Mutating a nanobody against a Giardia Mob1-like protein

Our target is the Mob1-like protein from Giardia: MPAAKTRTIKVTKTDKGGLQELTVEELKDLFQDFIPGDIMDSVTLPPGEDLNEWLAVNVYEFFESIQLIYSTCEKVCNEKAITCVEMNAGENCKYLWQDGRVYKKPTPVTAPMYITLLFQWVQGQLEDEAIFPTSPTTPLPKEFPKIVRNIFRRLFRVYAHIFMCHYGTLVEKNIAQTFNTCLKHFLLFVREFQLIEANELEPLRIILDKI

Our starting nanobody, numbered sequentially like the target, is: EVQLVESGGGLVQPGGSLRLSCAASGFTFSGYHMYWVRQAPGKGLEWVATIDRASDLIYYVDSVKGRFTISRDNAKKSLYLQMNSLRAEDTAVYYCARRATRREGFVIIGGRLFYRGQGTLVTVSS

A model of the two together, with the target as the first chain:
């Protein structure tokens, strides 16, 4: 029954000892329904387009997508949720914030604080004319590929947190298929252009063979 | 070669309705979030609505919530804006848009680059 595929049994930390709403096996099984279409048409470098220009526009698209998705989780991703007292992608992967400004050392913060800081940091990168010049005659900086990889590495953490900790909310709000498709698109893009090292993708290893 | 062609604008009385259409060509339409933006006479560009690639994530500027509906048909490479309960302040040139590289003809809205069409004029007047 199609409706039965979207039904899940919610699991709290006290029931499983983990930070996840769903078990790893349940999450693996739920990552299967995608919006129809060939995602690779939106991933591969268009003929005649510059690679770094293609990466630049897609940073904006992926950033916009994850902000829209996260907005559906904002009420449940708070300091009172056991899965959100620290930023994580499941109980075996915790993230510490460091930005070289207020947070000079790796610092544990709550998931909503981490994501707020991360979104502010990404926005700051995109608004910096030295990194993303608007003039077409101004070359992108030599370090642009490294900067882009850093942006993708951080955006991944938000996708991973939502997948591991808030999938039940996505089902409840009837956007799980959209999220699965967005996450698949993100991971295929990362793979196509080698933007994130395999060890950093480990929290989502359970779904990497499904894309 | 990339084109966005808006249509459906016109003169309408307050409280009336219009449906805007946008025909896309020269790019993979289904791979982009799509936007409606507008420019009232003598004003800057204002974001109106966003629809994601799959029509599942949809947002509106507060002033049009409940009155406007954005939609898309990826098979027809078309974007739509149904505008109901129109008000005088909705008078503007309406543009269909997607994100742009800086190697394309772009405009800047909220610090970000957009490719837009030529627009269609909506006039709401007694």
């Amino acid at each position: 029954m199609p409706a039965a595929k979207t039904r899940t049994i919610k699991v709290t930390k006290t029931d499983k000892g983990g930070l996840q709403e769903l078990t790893v096996e349940e999450l693996k099984d739920l990552f299967q329904d995608f919006i129809p279409g060939d995602i690779m048409d939106s991933v591969t470098l268009p003929p005649g387009e510059d690679l770094n220009e293609w990466l630049a526009v897609n940073v904006y698209e992926f950033f916009e997508s994850i902000q829209l998705i996260y907005s559906t989780c904002e009420k449940v991703c708070n300091e009172k949720a056991i899965t959100c007292v620290e930023m994580n992608a499941g109980e075996n992967c915790k993230y510490l914030w460091q930005d070289g400004r207020v947070y000079k050392k790796p610092t544990p913060v709550t998931a909503p604080m981490y994501i707020t800081l991360l979104f502010q940091w990404v926005q700051g990168q995109l608004e910096d004319e030295a990194i993303f010049p608007t003039s077409p005659t101004t070359p992108l900086p030599k370090e642009f590929p490294k900067i882009v990889r850093n942006i993708f590495r951080r955006l991944f953490r938000v996708y991973a947190h939502i997948f591991m900790c808030h999938y039940g909310t996505l089902v409840e709000k009837n956007i799980a298929q959209t999220f699965n498709t967005c996450l698949k698109h993100f991971l295929l893009f990362v793979r196509e252009f080698q933007l994130i090292e395999a060890n950093e993708l480990e929290p989502l290893r359970i779904i990497l063979d499904k894309i | 070669e990339v084109q966005l062609v808006e249509s459906g604008g016109g003169l309408v009385q307050p409280g009336g309705s219009l449906r805007l259409s946008c025909a896309a060509s020269g790019f993979t339409f289904s791979g982009y979030h799509m936007y409606w933006v507008r420019q009232a006479p003598g004003k800057g560009l204002e974001w109106v609505a966003t629809i994601d690639r799959a029509s599942d994530l949809i947002y509106y500027v507060d002033s049009v919530k409940g009155r406007f509906t954005i939609s898309r048909d990826n098979a027809k490479k078309s974007l739509y804006l149904q505008m109901n309960s129109l008000r005088a302040e909705d008078t503007a040139v309406y543009y269909c848009a997607r994100r742009a590289t800086r190697r394309e003809g772009f405009v800047i809205i909220g610090g970000r680059l957009f490719y837009r069409g030529q627009g269609t004029l909506v006039t709401v007047s007694s």

Every structure and binding outcome we discuss is predicted, and none is measured.

We begin with Leu57Thr, at a CDR2 leucine that rests against the target's Leu68 and Ile69. Computed against the starting design, the mutation is negative for binding. The variant's placement is too uncertain to read contacts from, but threonine may be too short and polar to replace leucine here.

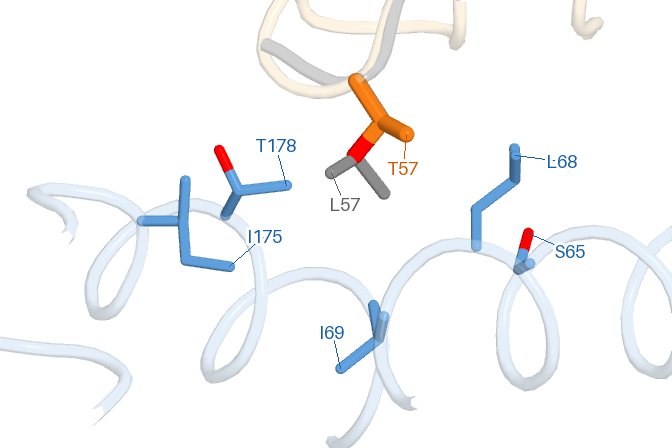
Leu57Thr is overlaid on the earlier pose, with the old side chain gray, the new one orange, and target residues including Leu68 and Ile69 blue. Dashes in these pictures mark polar contacts in a single prediction; the text counts only contacts that most of the models share.

Next is Arg53His, where the CDR2 arginine hydrogen-bonds to the target's Ser65 and His185. With this mutation, predicted binding improves greatly, and the variant becomes our working design. Histidine lies against target Ser42 and His185, while the binder's Ser30 and Tyr35 gain hydrogen bonds to target Asp41 and Glu61. The compact ring probably lets neighboring residues settle more favorably.

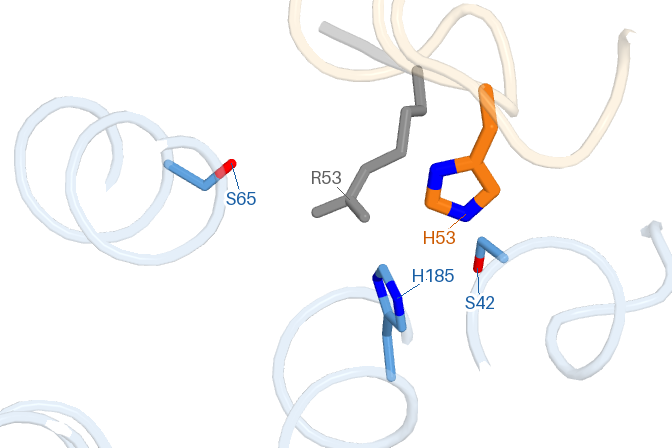
Arg53His is shown with target Ser42, Ser65 and His185.

Now take Asp56Tyr with Leu57Asn. In CDR2, the aspartate touches target Ile35 and hydrogen-bonds to Thr178, while the leucine now meets Ser65, Thr178 and Cys182. According to the structural model, the pair decreases binding. Tyrosine keeps the packing without the hydrogen bond, and asparagine only grazes Thr178. Either loss could be responsible.

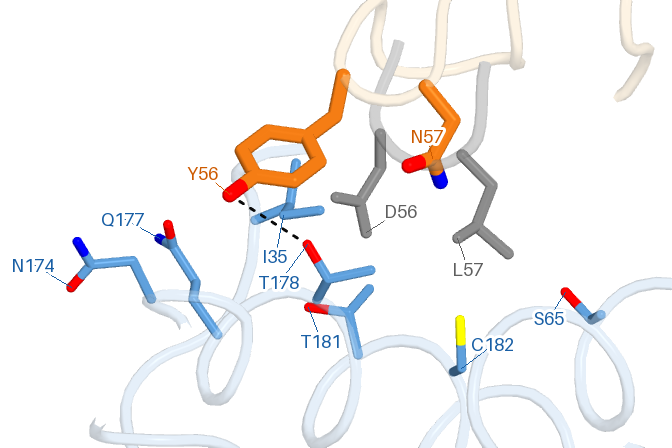
Asp56Tyr and Leu57Asn appear with target Ile35, Ser65, Thr178 and Cys182.

Another variant combines Ala54Ile and Arg102Tyr. The CDR2 alanine touches target Ile35; the CDR3 arginine forms a salt bridge with Glu53 and hydrogen-bonds to the backbone of Ser135 and Thr138. The modeled complex suggests that the pair loosens binding. The nanobody docks differently, with isoleucine making no lasting contact and tyrosine lying against target Tyr60, Phe132 and Pro133. Losing arginine's polar network is a plausible cause.

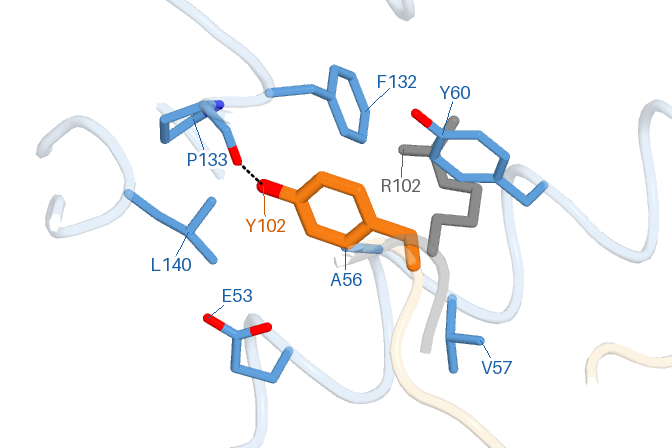
Arg102Tyr appears near target Glu53, Tyr60 and Pro133, with the old binder overlaid on the new pose.

We turn to His33Asn in CDR1 and Ile108Lys in CDR3, where the old residues touch target Glu61 and Thr134, respectively. Computed against the working design, the pair is positive for binding, and we keep both. Asparagine still meets Glu61, while lysine hydrogen-bonds to Thr134 and forms a salt bridge with Glu129. That charge pairing may help, though the two mutations are not separated here.

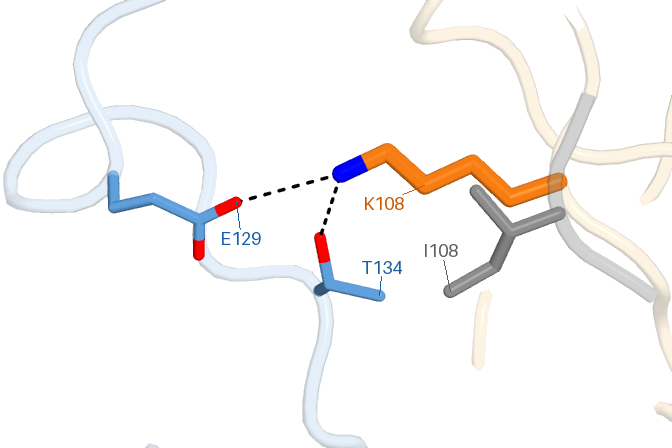
Ile108Lys is shown with target Glu129 and Thr134.

Consider Tyr32Val with Arg112Tyr. The CDR1 tyrosine leans on target Trp54; the CDR3 arginine lies against Tyr60 and pairs with Glu64. With these mutations, predicted binding weakens sharply. The pose shifts, valine loses Trp54, and the new tyrosine retains only Tyr60. The missing salt bridge may matter, as may the lost aromatic contact.

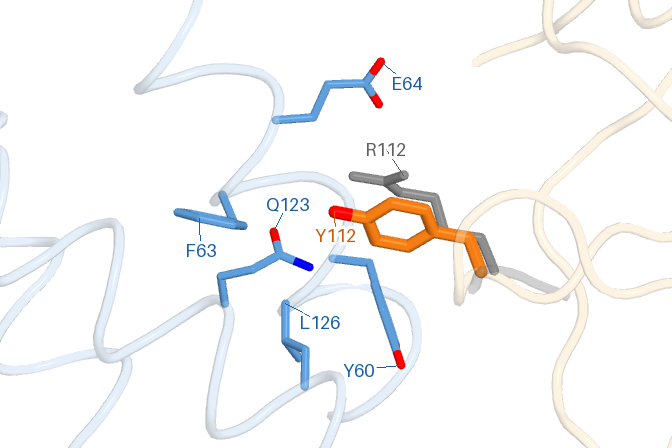
Arg112Tyr appears with target residues including Tyr60 and Glu64.

Next, Asn33His accompanies Arg103Lys. The asparagine touches target Glu61, while the CDR3 arginine reaches Gly48, Asp50 and Glu53 and forms a salt bridge with Glu49. According to the model, this variant decreases binding. Histidine keeps Glu61, but lysine keeps only Glu53. Lysine's shorter reach or the returning histidine could explain the result.

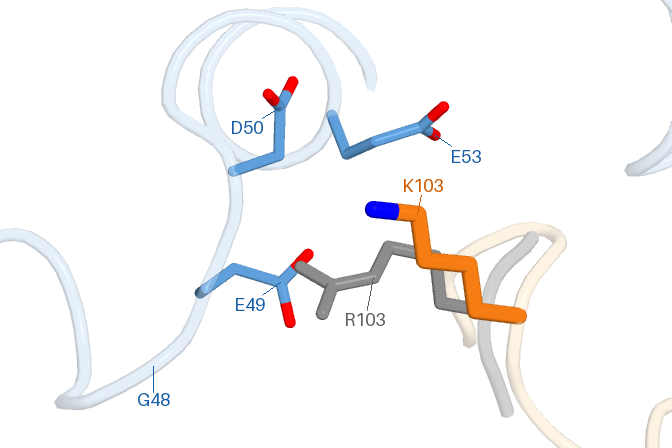
Arg103Lys is shown with target Gly48, Glu49, Asp50 and Glu53.

Now we pair Asn33Gly with Asp56Asn, changing the residue against target Glu61 and the one against Ile35 and Thr178. The modeled complex suggests essentially unchanged binding, so the working design stays. Glycine gives up Glu61, while the new asparagine adds target Thr181 and a hydrogen bond to Thr178's backbone. The effects may cancel, or both may be small.

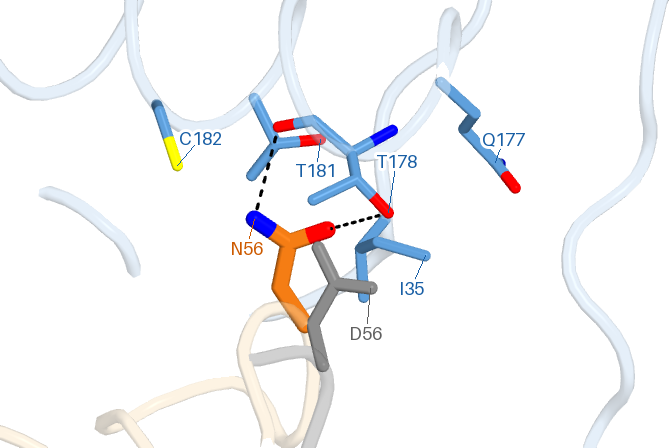
Asp56Asn appears with target Ile35, Thr178 and Thr181.

Take Ser55Arg with Arg99Ile. The CDR2 serine has no stable target partner, and the CDR3 arginine rests on target Tyr60 and Glu61. Computed against the working design, the pair is negative for binding. The new arginine merely brushes target Pro36, and isoleucine meets Val57 and Glu61. Removing a positive charge beside that glutamate may cost something, as may enlarging the serine.

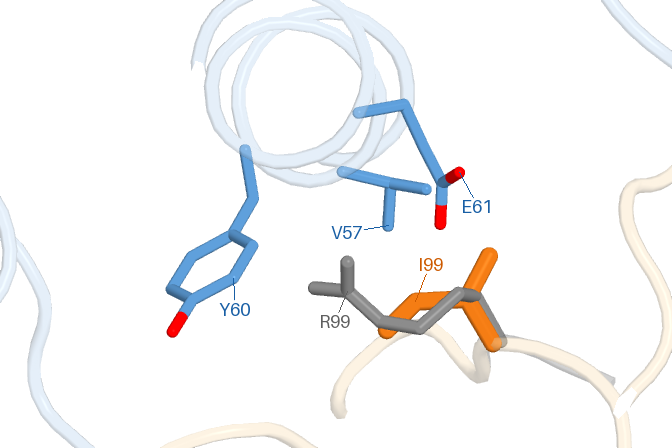
Arg99Ile is shown with target Val57, Tyr60 and Glu61.

Ser55Phe changes that same unengaged serine alone. With it, predicted binding weakens greatly. Phenylalanine finds no lasting partner either, and the binder's Leu57 loses target Cys182. Bulk here may disturb CDR2, but the contacts hardly explain so large a drop.

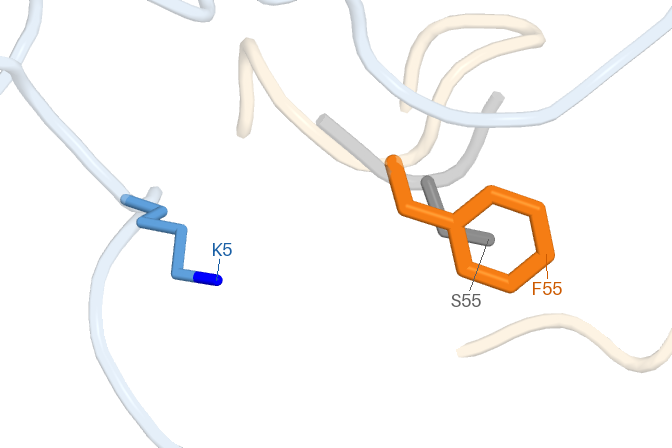
Ser55Phe appears with target Lys5.

Staying in CDR2, we combine His53Trp and Ile58Trp. The histidine touches target Ser42, while the isoleucine has no consistent target contact. According to the model, the pair decreases binding. Trp53 spreads across target Ile39, Ser42, Thr181 and His185, and Trp58 remains unengaged. The broader contact leaves the decline unexplained.

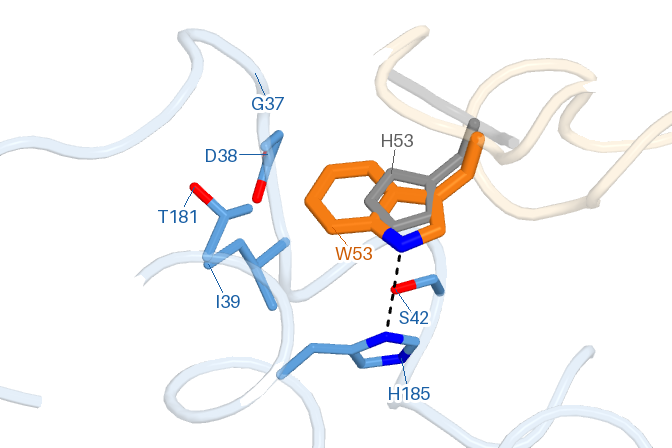
His53Trp is shown with target Ile39, Ser42, Thr181 and His185.

Next come Asp56Arg and Phe106Leu. The aspartate meets target Ile35 and Thr178, and the CDR3 phenylalanine covers Thr134 and Pro136. The modeled complex suggests much looser binding. Arginine reaches target His185 with a hydrogen bond, but leucine loses hold of the target loop, and the binder's Glu104 approaches target Glu49. Lost packing and charge repulsion may both contribute.

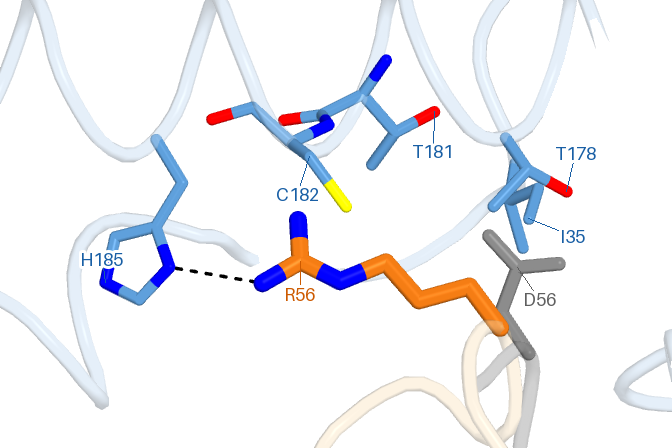
Asp56Arg appears with target Ile35, Thr178, Thr181, Cys182 and His185.

Now we see Ile58Trp alone, again replacing an isoleucine without a regular target partner. Computed against the working design, it is negative for binding. Tryptophan touches target Ala3, but the binder's Leu57 loses Cys182 and its Glu104 nears target Glu49. The large ring may unsettle its neighbors, and could account for the earlier decline alongside His53Trp.

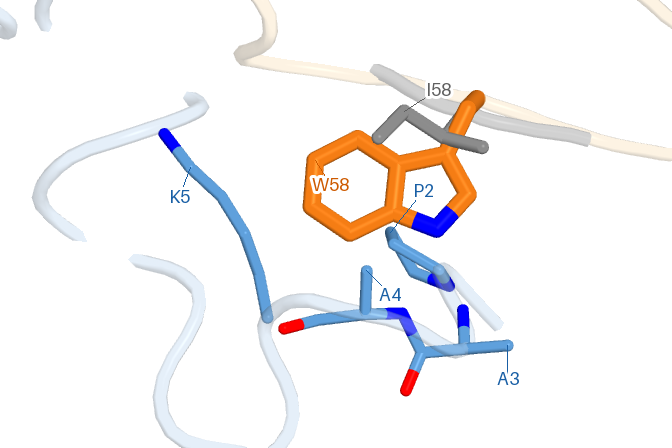
Ile58Trp is shown with target Pro2, Ala3, Ala4 and Lys5.

Consider Asp56Ala with Gly111Ala. The aspartate hydrogen-bonds to target Thr178, and the CDR3 glycine's backbone hydrogen-bonds to Tyr60. With these mutations, predicted binding improves, and both join the working design. Ala56 nestles against target Ile35, Thr178 and Thr181, bonding to Thr178 through its own backbone, while Ala111 rests on Tyr60. Small nonpolar groups may suit both surfaces, though we cannot divide the credit.

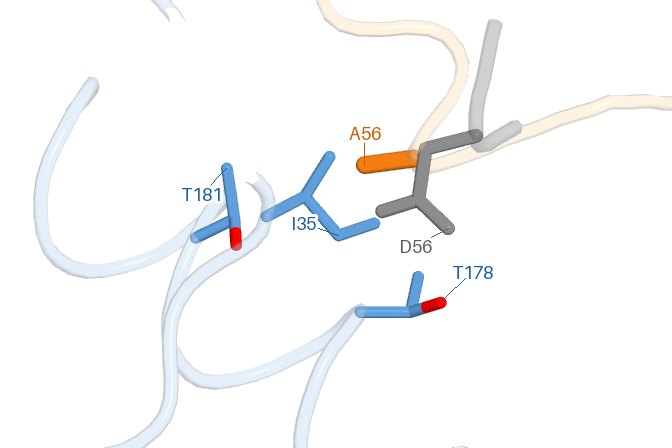
Asp56Ala appears with target Ile35, Thr178 and Thr181.

We then combine Tyr32Val and Arg103Lys. The tyrosine touches target Trp54, and the arginine now touches Asp50 and Glu53. According to the model, binding is about the same, and we adopt neither. Valine loses Trp54 and lysine retains only Glu53, so the lost contacts seem dispensable. That points toward Arg112Tyr and Asn33His in the earlier declines, although the working design has since changed.

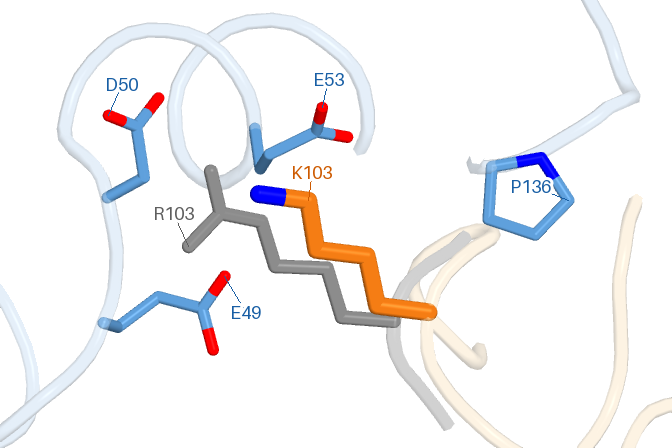
Arg103Lys is shown with target Glu49, Asp50, Glu53 and Pro136.

Our best design, predicted to bind far better than the start, carries His33Asn, Arg53His, Asp56Ala, Ile108Lys and Gly111Ala: EVQLVESGGGLVQPGGSLRLSCAASGFTFSGYNMYWVRQAPGKGLEWVATIDHASALIYYVDSVKGRFTISRDNAKKSLYLQMNSLRAEDTAVYYCARRATRREGFVKIGARLFYRGQGTLVTVSS

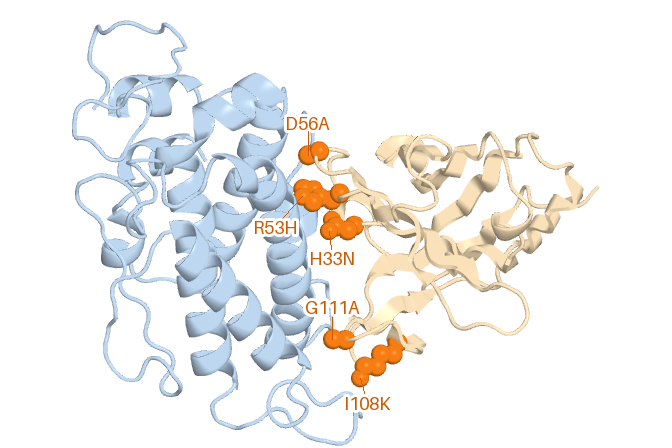
The final complex shows the target in pale blue and the binder in pale orange, with mutated side chains as orange spheres.

So what does this target want? In CDR3, the predictions favor long, positive side chains facing its glutamates: Arg102 at Glu53, Lys108 at Glu129 and Arg112 at Glu64. Around them, they favor nonpolar packing from the binder's Phe106 on Thr134 and Ala111 on Tyr60, with polar Asn33 and Tyr35 hydrogen-bonding to target Glu61.

In CDR2, the clearest predicted gain is histidine at 53, beside target Ser42 and His185. The predictions also favor a small residue at 56, against target Thr178, and hydrophobic leucine at 57. They disfavor bulk at binder positions 55 and 58, short polar residues at 57 and, on the evidence of paired mutations, tyrosine in place of Arg102 or Arg112.